# Shaping a minibinder against a bacterial HPt domain-containing protein

The target is an HPt domain-containing protein from bacteria.

Target sequence: MSEMTRESVLHDMQEAADRMGLDLEDLQEMIVDVLDDFQEKVKQLQEALNTGDHSTVKAISHDIKGAAANYGLELPSQLASEVEKDFEGQPLEAAKKLVAVVETLCGLNLDQE

Starting binder: SDERERLRRELRRALEALEEEGEANYDRVVEEEGARMAEENRRAFERIVEAANGNYSTVVRLLRFLVKKL

Predicted starting complex, target first:
Amino acid sequence: MSEMTRESVLHDMQEAADRMGLDLEDLQEMIVDVLDDFQEKVKQLQEALNTGDHSTVKAISHDIKGAAANYGLELPSQLASEVEKDFEGQPLEAAKKLVAVVETLCGLNLDQE
Amino acid sequence: SDERERLRRELRRALEALEEEGEANYDRVVEEEGARMAEENRRAFERIVEAANGNYSTVVRLLRFLVKKL
């Protein structure tokens, strides 16, 4: 069904918290800052794509992919992976989708009970 | 307690070193800072690194959180 409801994201965050040895509440305290960091990194990623800085694109997308996976944020991780693969004509579109997905996550009040 | 404060201090030192040196120096800094810690604290630090799957930004974020909560 819908993959990005507040409930489905919190479920995935609970699984991530378990893997990390944290309570869900701990991860919920962190998540606003995590998403703020992703917003800045995706901005830098888009700039690197626009200027053809392929090594920066690869480094930032690789980091977002790994960090998002650790927090249970599968869709941002998948989109970052698409950017990292450096396919012709597609990484800027994946980066735009990643911005939109991060903004959607910010709107889900993931730090609240 | 003295044990809690020492852990906070040693994790903060590792956090500051990682922030100063950046991702490019991650492996070296993790090894150097772990070696400087008391044995119990080094094991806790190693668990944080393992929980993050060695991802630089996740380790930095976890350290910031724990230093704040301790």

All structures here are computer models, and every shift in binding is a prediction, not a measurement.

## Helix 3 and the start of helix 4

Q: For binding to the target, is swapping the binder's glutamate 39 to proline an upgrade or a downgrade?

A: Neither; it is predicted to be a sideways move. Position 39, in helix 3, makes no lasting contact with the target as either residue. Proline often disrupts helices, but it seems tolerated here. The starting design remains the running best.

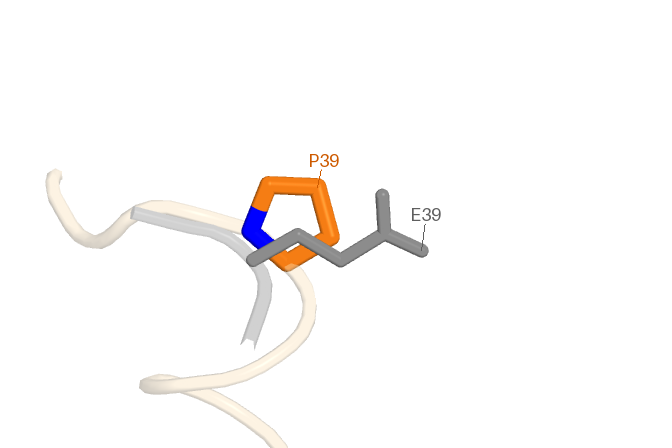
Binder glutamate 39 to proline, with no target residue near enough to draw; close-ups show the old side chain in gray, the new in orange and target residues in blue. The close-ups each come from a single predicted structure, whose polar contacts are dashed; the description keeps to bonds found in a majority of the models.

Q: With serine 57 swapped to phenylalanine, would the binder be expected to hold the target more weakly than the running best, or more strongly?

A: Much more weakly, the prediction says. Ser57, in helix 4, hydrogen-bonds to the target's Asp63. With phenylalanine, the model cannot place the binder reliably. A large ring with no hydrogen-bond donor probably makes a poor neighbour for that carboxylate.

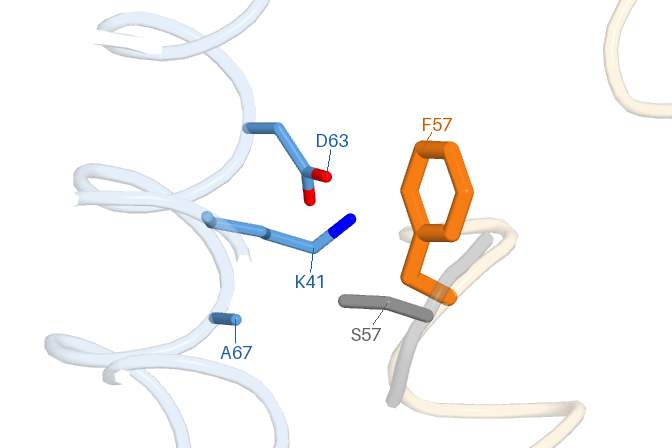
Binder serine 57 to phenylalanine, with target Lys41, Asp63 and Ala67.

Q: Could swapping serine 57 to histidine cost the binder some of its grip?

A: Yes, the predicted grip loosens drastically, and again no trustworthy binding arrangement emerges. Histidine can donate a hydrogen bond, so polarity alone seems insufficient. The spot beside the target's Asp63 may only have room for something small. Ser57 stays.

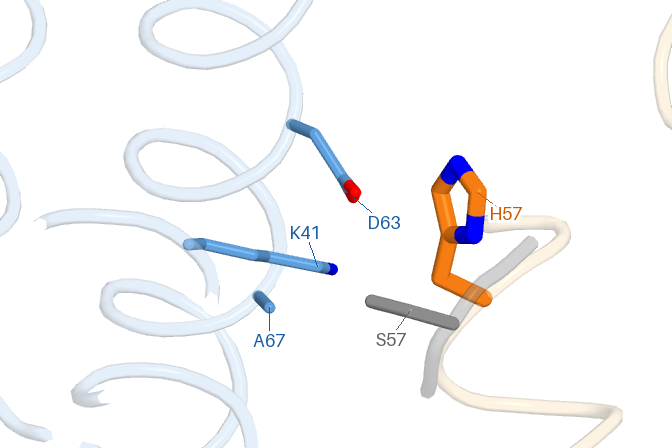
Binder serine 57 to histidine, with target Lys41, Asp63 and Ala67.

## Helices 1 and 2, and the region facing Asp63 and Asn70

Q: Is swapping glutamate 20 to arginine, together with tyrosine 26 to histidine, an upgrade or a downgrade?

A: A predicted upgrade, and the pair becomes the running best. Neither binder position, in helices 1 and 2 respectively, touches the target consistently before or after, so contacts don't explain the gain. A more positive binder might suit this acidic target, but neither swap can be credited alone.

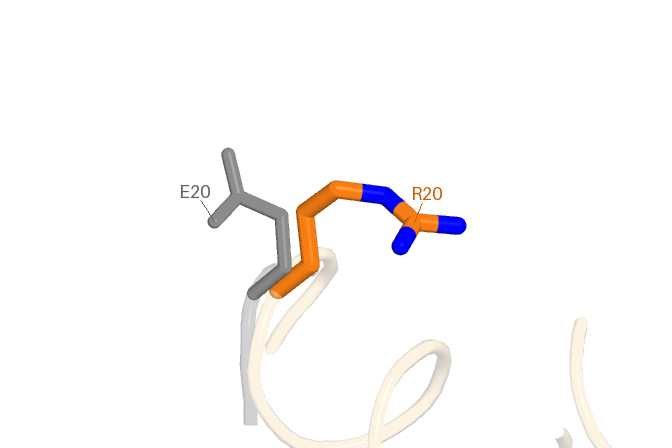
Binder glutamate 20 to arginine, with no target residue close enough to show.

Q: Would swapping asparagine 53 to tyrosine make the predicted binding weaker than that of the running best, or stronger?

A: Far weaker, the model predicts. Asn53 sits in a binder loop and hydrogen-bonds to the target's Asn70. Tyrosine only grazes target Arg19 and Asn70, and the binder's Arg61 also loses a salt bridge to target Asp33. That distant loss suggests the bulky ring shifts how the binder sits. The swap is dropped.

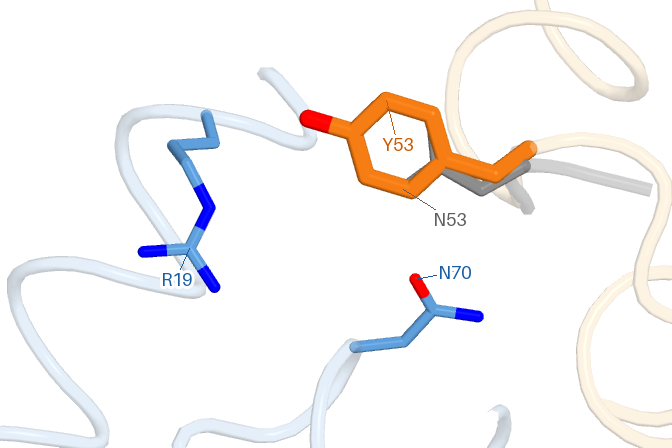
Binder asparagine 53 to tyrosine, with target Arg19 and Asn70.

Q: Could swapping glutamate 23 to glutamine cost the binder some of its grip?

A: No, the modelled grip tightens. Glu23, in a loop, holds its negative charge close to the target's equally negative Asp63. Glutamine is similar in shape but neutral, and its amide can donate hydrogen bonds. It bonds to the backbone of target Ala59 and rests against Ala59 and Asp63, while the binder's Ser57 gains a backbone hydrogen bond to Asp63. Trading repulsion for these contacts plausibly explains the gain, and Gln23 joins the running best.

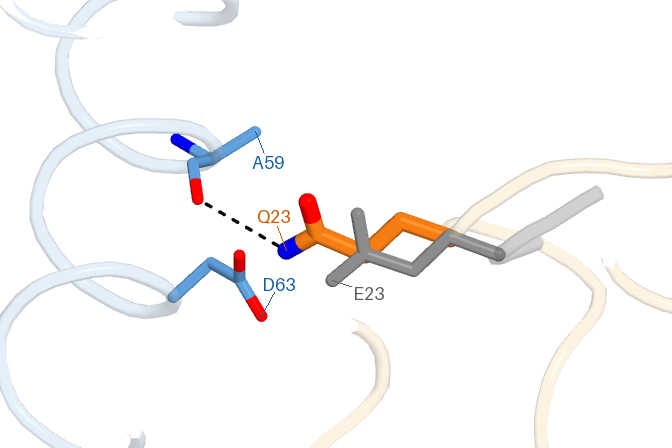
Binder glutamate 23 to glutamine, with target Ala59 and Asp63.

Q: For binding, is swapping serine 57 to alanine an upgrade or a downgrade?

A: A large predicted downgrade. Alanine lacks serine's hydroxyl, and both the side-chain and backbone bonds to target Asp63 vanish. The binder's Gln23 loses its hold on Ala59 and Asp63, and Asn53 lets go of Asn70. New contacts from binder Lys69 to target Asp26, including a salt bridge, don't compensate. Together with the larger replacements, this suggests position 57 needs both small size and a hydroxyl, so serine stays.

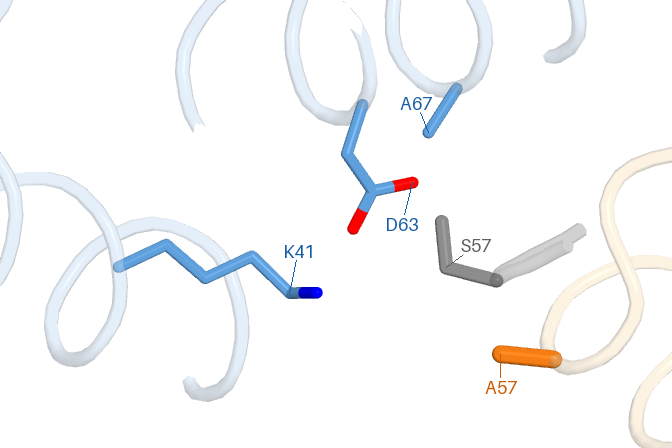
Binder serine 57 to alanine, with target Lys41, Asp63 and Ala67.

Q: With alanine 51 to histidine and asparagine 55 to aspartate, would the modelled binding be weaker than that of the running best, or stronger?

A: Much weaker, by prediction, so neither is kept. In helix 3, His51 retains alanine's contact with target Met20, and adds contact with Arg19 and a hydrogen bond to its backbone. In the loop, Asn55 hydrogen-bonds to target Asp63 through backbone and side chain and nestles against Gly66 and Ala67, whereas Asp55 merely brushes Asn70. Binder Gln23 loses its bond to Ala59 and its contact with Asp63, and Ser57 loses its backbone bond. A negative charge near Asp63 is a reasonable suspect, though this round cannot separate the swaps.

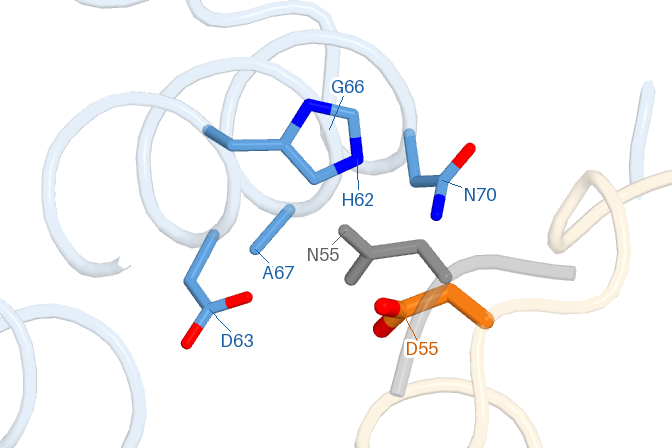
Binder asparagine 55 to aspartate, with target His62, Asp63, Gly66, Ala67 and Asn70.

## Helix 4 and the surface around Met30

Q: Could swapping alanine 52 to asparagine and arginine 61 to histidine cost the binder some grip?

A: No, the computed grip stays about as before. Position 52, in helix 3, keeps its hydrogen bond to target Asn70, a backbone interaction that either residue can supply. Arg61, in helix 4, lies against target Met30, Asp33 and Val34, with salt bridges to Asp33 and Asp37. His61 instead touches Val34, Asp37 and Tyr71, hydrogen-bonding to the latter two, while binder Ala51 loses contact with Met20. Gains and losses may cancel, and the running best is unchanged.

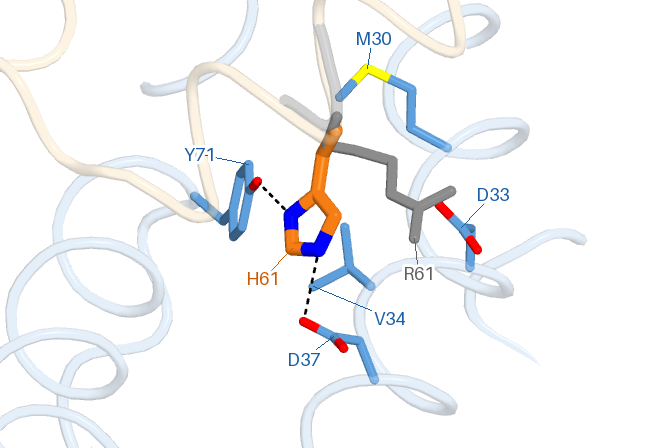
Binder arginine 61 to histidine, with target Met30, Asp33, Val34, Asp37 and Tyr71.

Q: Is swapping phenylalanine 65 to arginine an upgrade or a downgrade?

A: A steep downgrade in the model. Phe65, in helix 4, lies across the target's Asp26, Glu29 and Met30. Arginine touches Asp26 and forms salt bridges with both acids, but gives up Met30. The binder also loses the Asn53 bond to Asn70 and the Lys69 salt bridge to Glu29. Despite the nearby acids, this spot appears to prefer a broad nonpolar surface to a charge. Phe65 stays.

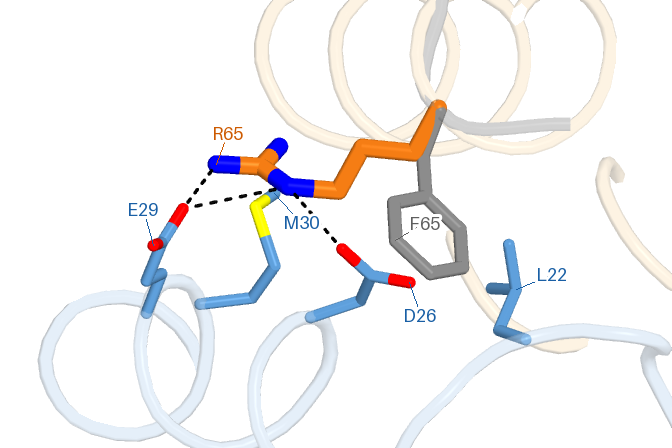
Binder phenylalanine 65 to arginine, with the old binder overlaid on the new pose and target Leu22, Asp26, Glu29 and Met30 drawn.

Q: Would swapping phenylalanine 65 to threonine make the computed binding weaker, or stronger?

A: It is predicted to be weaker, though less severely than with arginine. Threonine still meets target Met30 but no longer reaches Asp26 or Glu29. The binder's Lys69 picks up a salt bridge to Asp26, which apparently cannot replace the ring's wider coverage. This swap is set aside too.

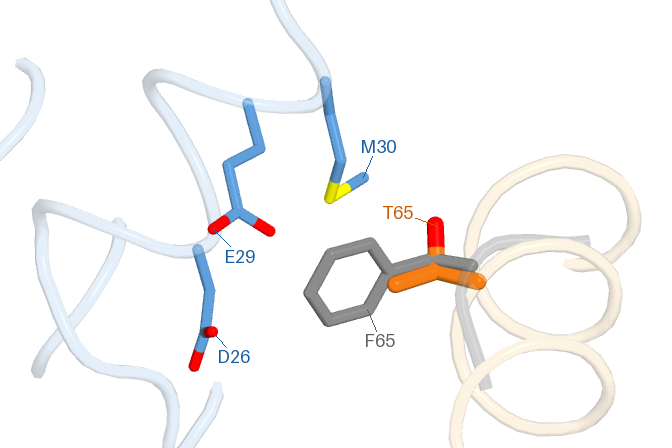
Binder phenylalanine 65 to threonine, with target Asp26, Glu29 and Met30.

Q: Could swapping arginine 61 to serine cost the binder some of its grip?

A: No, the grip is predicted to tighten, and Ser61 enters the running best. Serine gives up arginine's close contacts and its salt bridges to target Asp33 and Asp37, and only skims Met30, Val34, Asp37 and Tyr71. The binder's Arg64 now pairs with Asp37. The contacts don't fully explain the gain, but a small side chain may let helix 4 settle more comfortably than either arginine or histidine does.

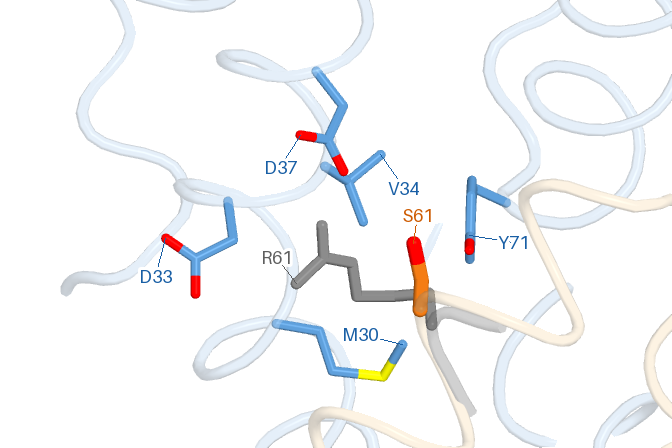
Binder arginine 61 to serine, with target Met30, Asp33, Val34, Asp37 and Tyr71.

## The loops and their neighbouring helices

Q: For binding, is swapping glutamine 23 to lysine an upgrade or a downgrade?

A: A downgrade, as modelled. Lysine keeps the hydrogen bond to the backbone of target Ala59 but loses the snug fit against Ala59 and Asp63. Although its charge is opposite to that of Asp63, no salt bridge appears. Fit seems to matter more here than positive charge, and Gln23 stays.

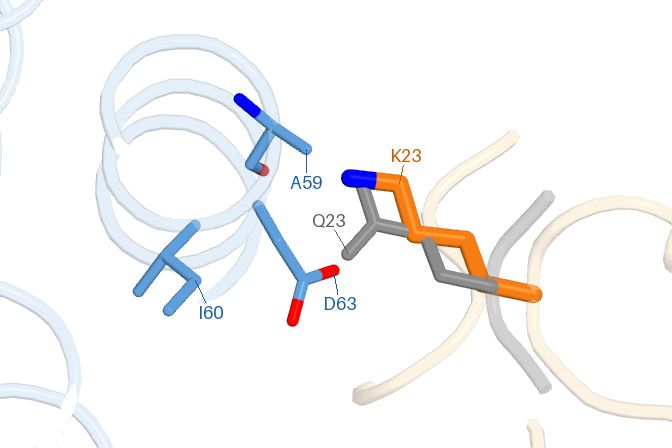
Binder glutamine 23 to lysine, with target Ala59, Ile60 and Asp63.

Q: Would a variant combining asparagine 55 to arginine with phenylalanine 65 to isoleucine be expected to bind more weakly than the running best, or more strongly?

A: Far more weakly, it is predicted, with no dependable placement on the target. The pair replaces both the amide that bonds to target Asp63 and the ring covering Asp26, Glu29 and Met30. Arginine may be too long and isoleucine too compact, but the blame cannot be divided. Both are discarded.

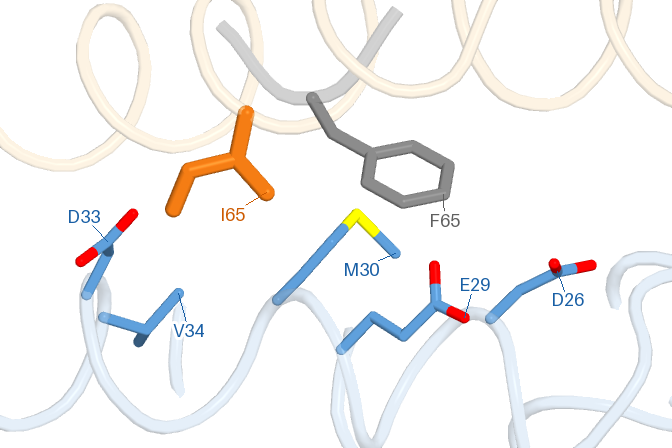
Binder phenylalanine 65 to isoleucine, with target Asp26, Glu29, Met30, Asp33 and Val34.

Q: Could swapping asparagine 55 to tyrosine, on its own, cost the binder some grip?

A: Yes, the predicted grip loosens sharply, and the model finds no convincing bound position. Asn55 bonds to target Asp63 while lying against Gly66 and Ala67, whose tiny size lets the loop come close. A tyrosine ring probably cannot fit there or reproduce those bonds. Asn55 stays.

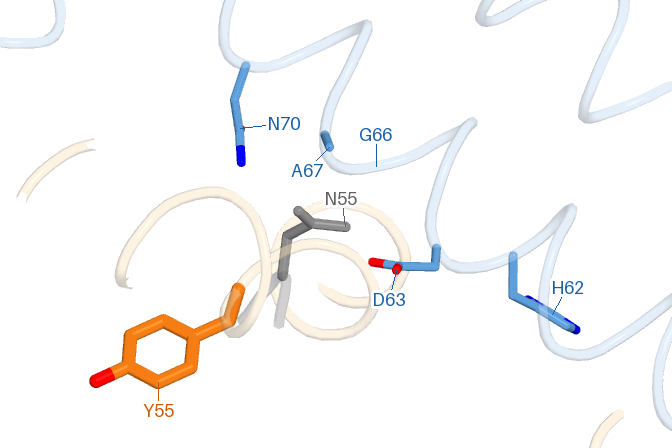
Binder asparagine 55 to tyrosine, with target His62, Asp63, Gly66, Ala67 and Asn70.

Q: Is swapping alanine 52 to asparagine, along with lysine 69 to histidine, an upgrade or a downgrade?

A: An expected downgrade, so the pair is dropped. Asn52 again preserves the backbone bond to target Asn70. At the end of helix 4, His69 touches and hydrogen-bonds to target Glu29 in place of lysine's salt bridge. Binder Lys68 takes over that pairing, while Leu62 loses contact with target Met20. The lost nonpolar contact may matter, but neither swap is tested alone.

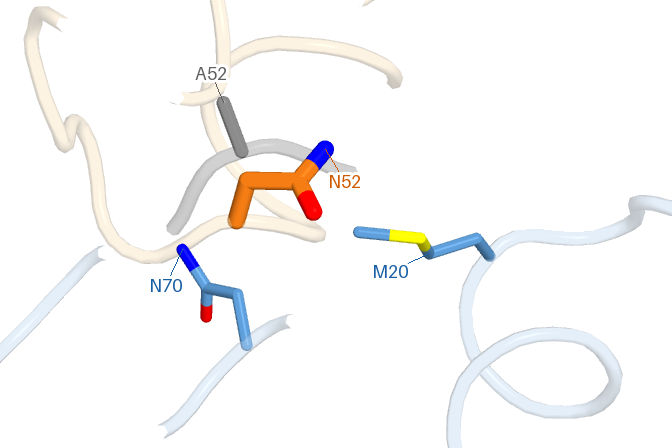
Binder alanine 52 to asparagine, with target Met20 and Asn70.

Q: Would swapping asparagine 53 to aspartate make the predicted binding weaker, or stronger?

A: Probably neither; the predictions are roughly equal, and Asn53 is retained. Aspartate loses the hydrogen bond to target Asn70 and makes only glancing contact with it. That bond therefore looks dispensable, which suggests tyrosine's earlier penalty has more to do with bulk.

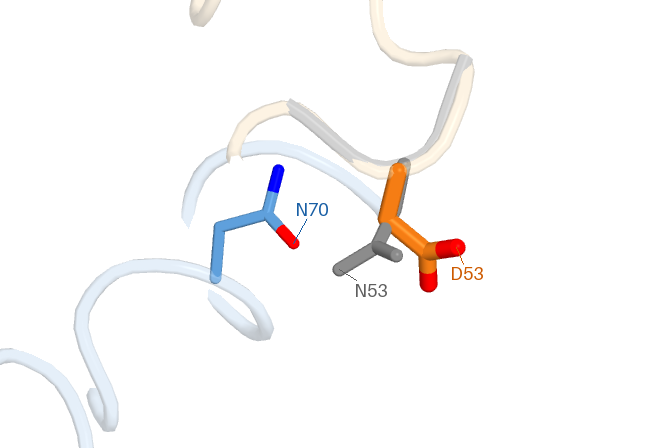
Binder asparagine 53 to aspartate, with target Asn70.

Q: Could swapping glutamine 23 back to glutamate cost the binder some grip?

A: Yes, the computed grip loosens. Glutamate still touches target Asp63, but it restores the like-charge repulsion and loses the bond to the Ala59 backbone. A new salt bridge from binder Lys68 to target Asp33 doesn't make up the difference. This supports the case for a neutral amide, and Gln23 stays.

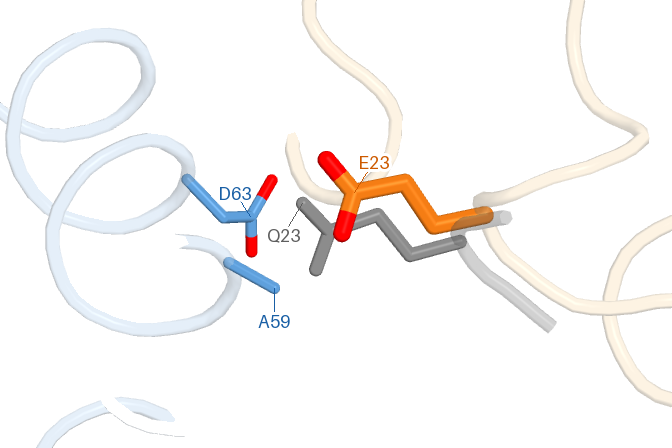
Binder glutamine 23 to glutamate, with target Ala59 and Asp63.

Q: For binding, is swapping arginine 64 to asparagine an upgrade or a downgrade?

A: Neither; the model calls it a sideways move, and Arg64 remains. This helix 4 position loses its salt bridge to target Asp37, and asparagine makes no lasting contact. The bridge seems to add little, so it is unlikely to be the main reason Ser61 helps.

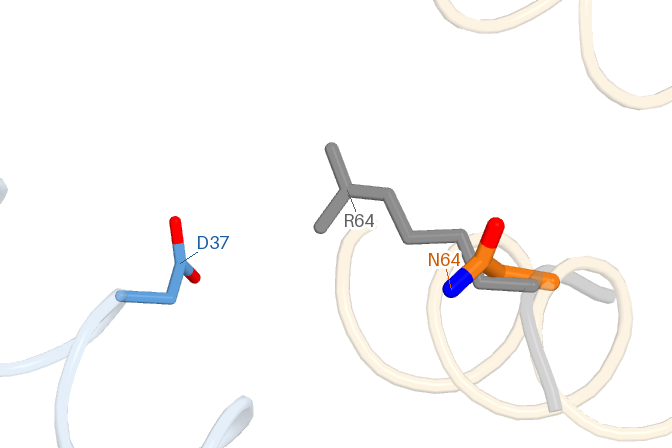
Binder arginine 64 to asparagine, with target Asp37.

## What this target wants from a binder

The overall best carries four swaps: glutamate 20 to arginine, glutamate 23 to glutamine, tyrosine 26 to histidine and arginine 61 to serine. It is predicted to bind far better than the starting design, with a confidently modelled interface.

Final binder: SDERERLRRELRRALEALEREGQANHDRVVEEEGARMAEENRRAFERIVEAANGNYSTVVSLLRFLVKKL

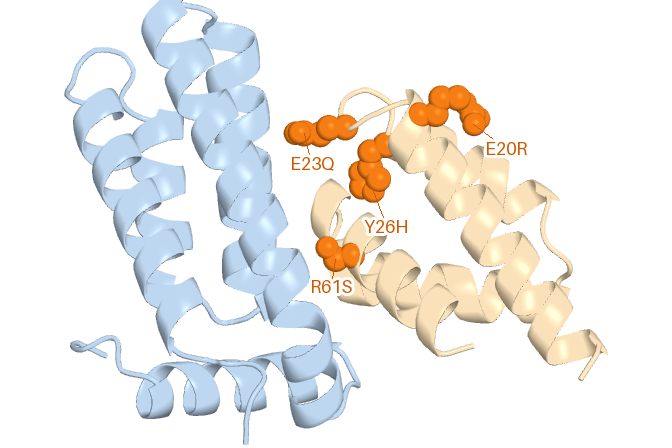
The final complex, with the target in pale blue, the binder in pale orange and side chains that differ from the start as orange spheres.

Around the target's Asp63, the predictions favor neutral hydrogen-bonding side chains of the right size: serine at binder position 57, asparagine at 55 and glutamine at 23. Over the target's Met30 and its acidic neighbours, they favor a broad aromatic ring at 65 and little bulk at 61.

Binder Ala51 and Leu62 add nonpolar contact with target Met20, Thr58 and the Ala52 backbone bond to Asn70, and Lys69 pairs with Glu29, though none of these is tested alone. Arg20 and His26 are favored as a pair, for reasons the contacts don't reveal.

The predictions argue against rings at 53, 55 or 57, removing the hydroxyl at 57, either charge at 23, and shrinking or charging position 65. Although this target surface is rich in acids, close fit and well-placed hydrogen bonds appear to count for more than extra salt bridges.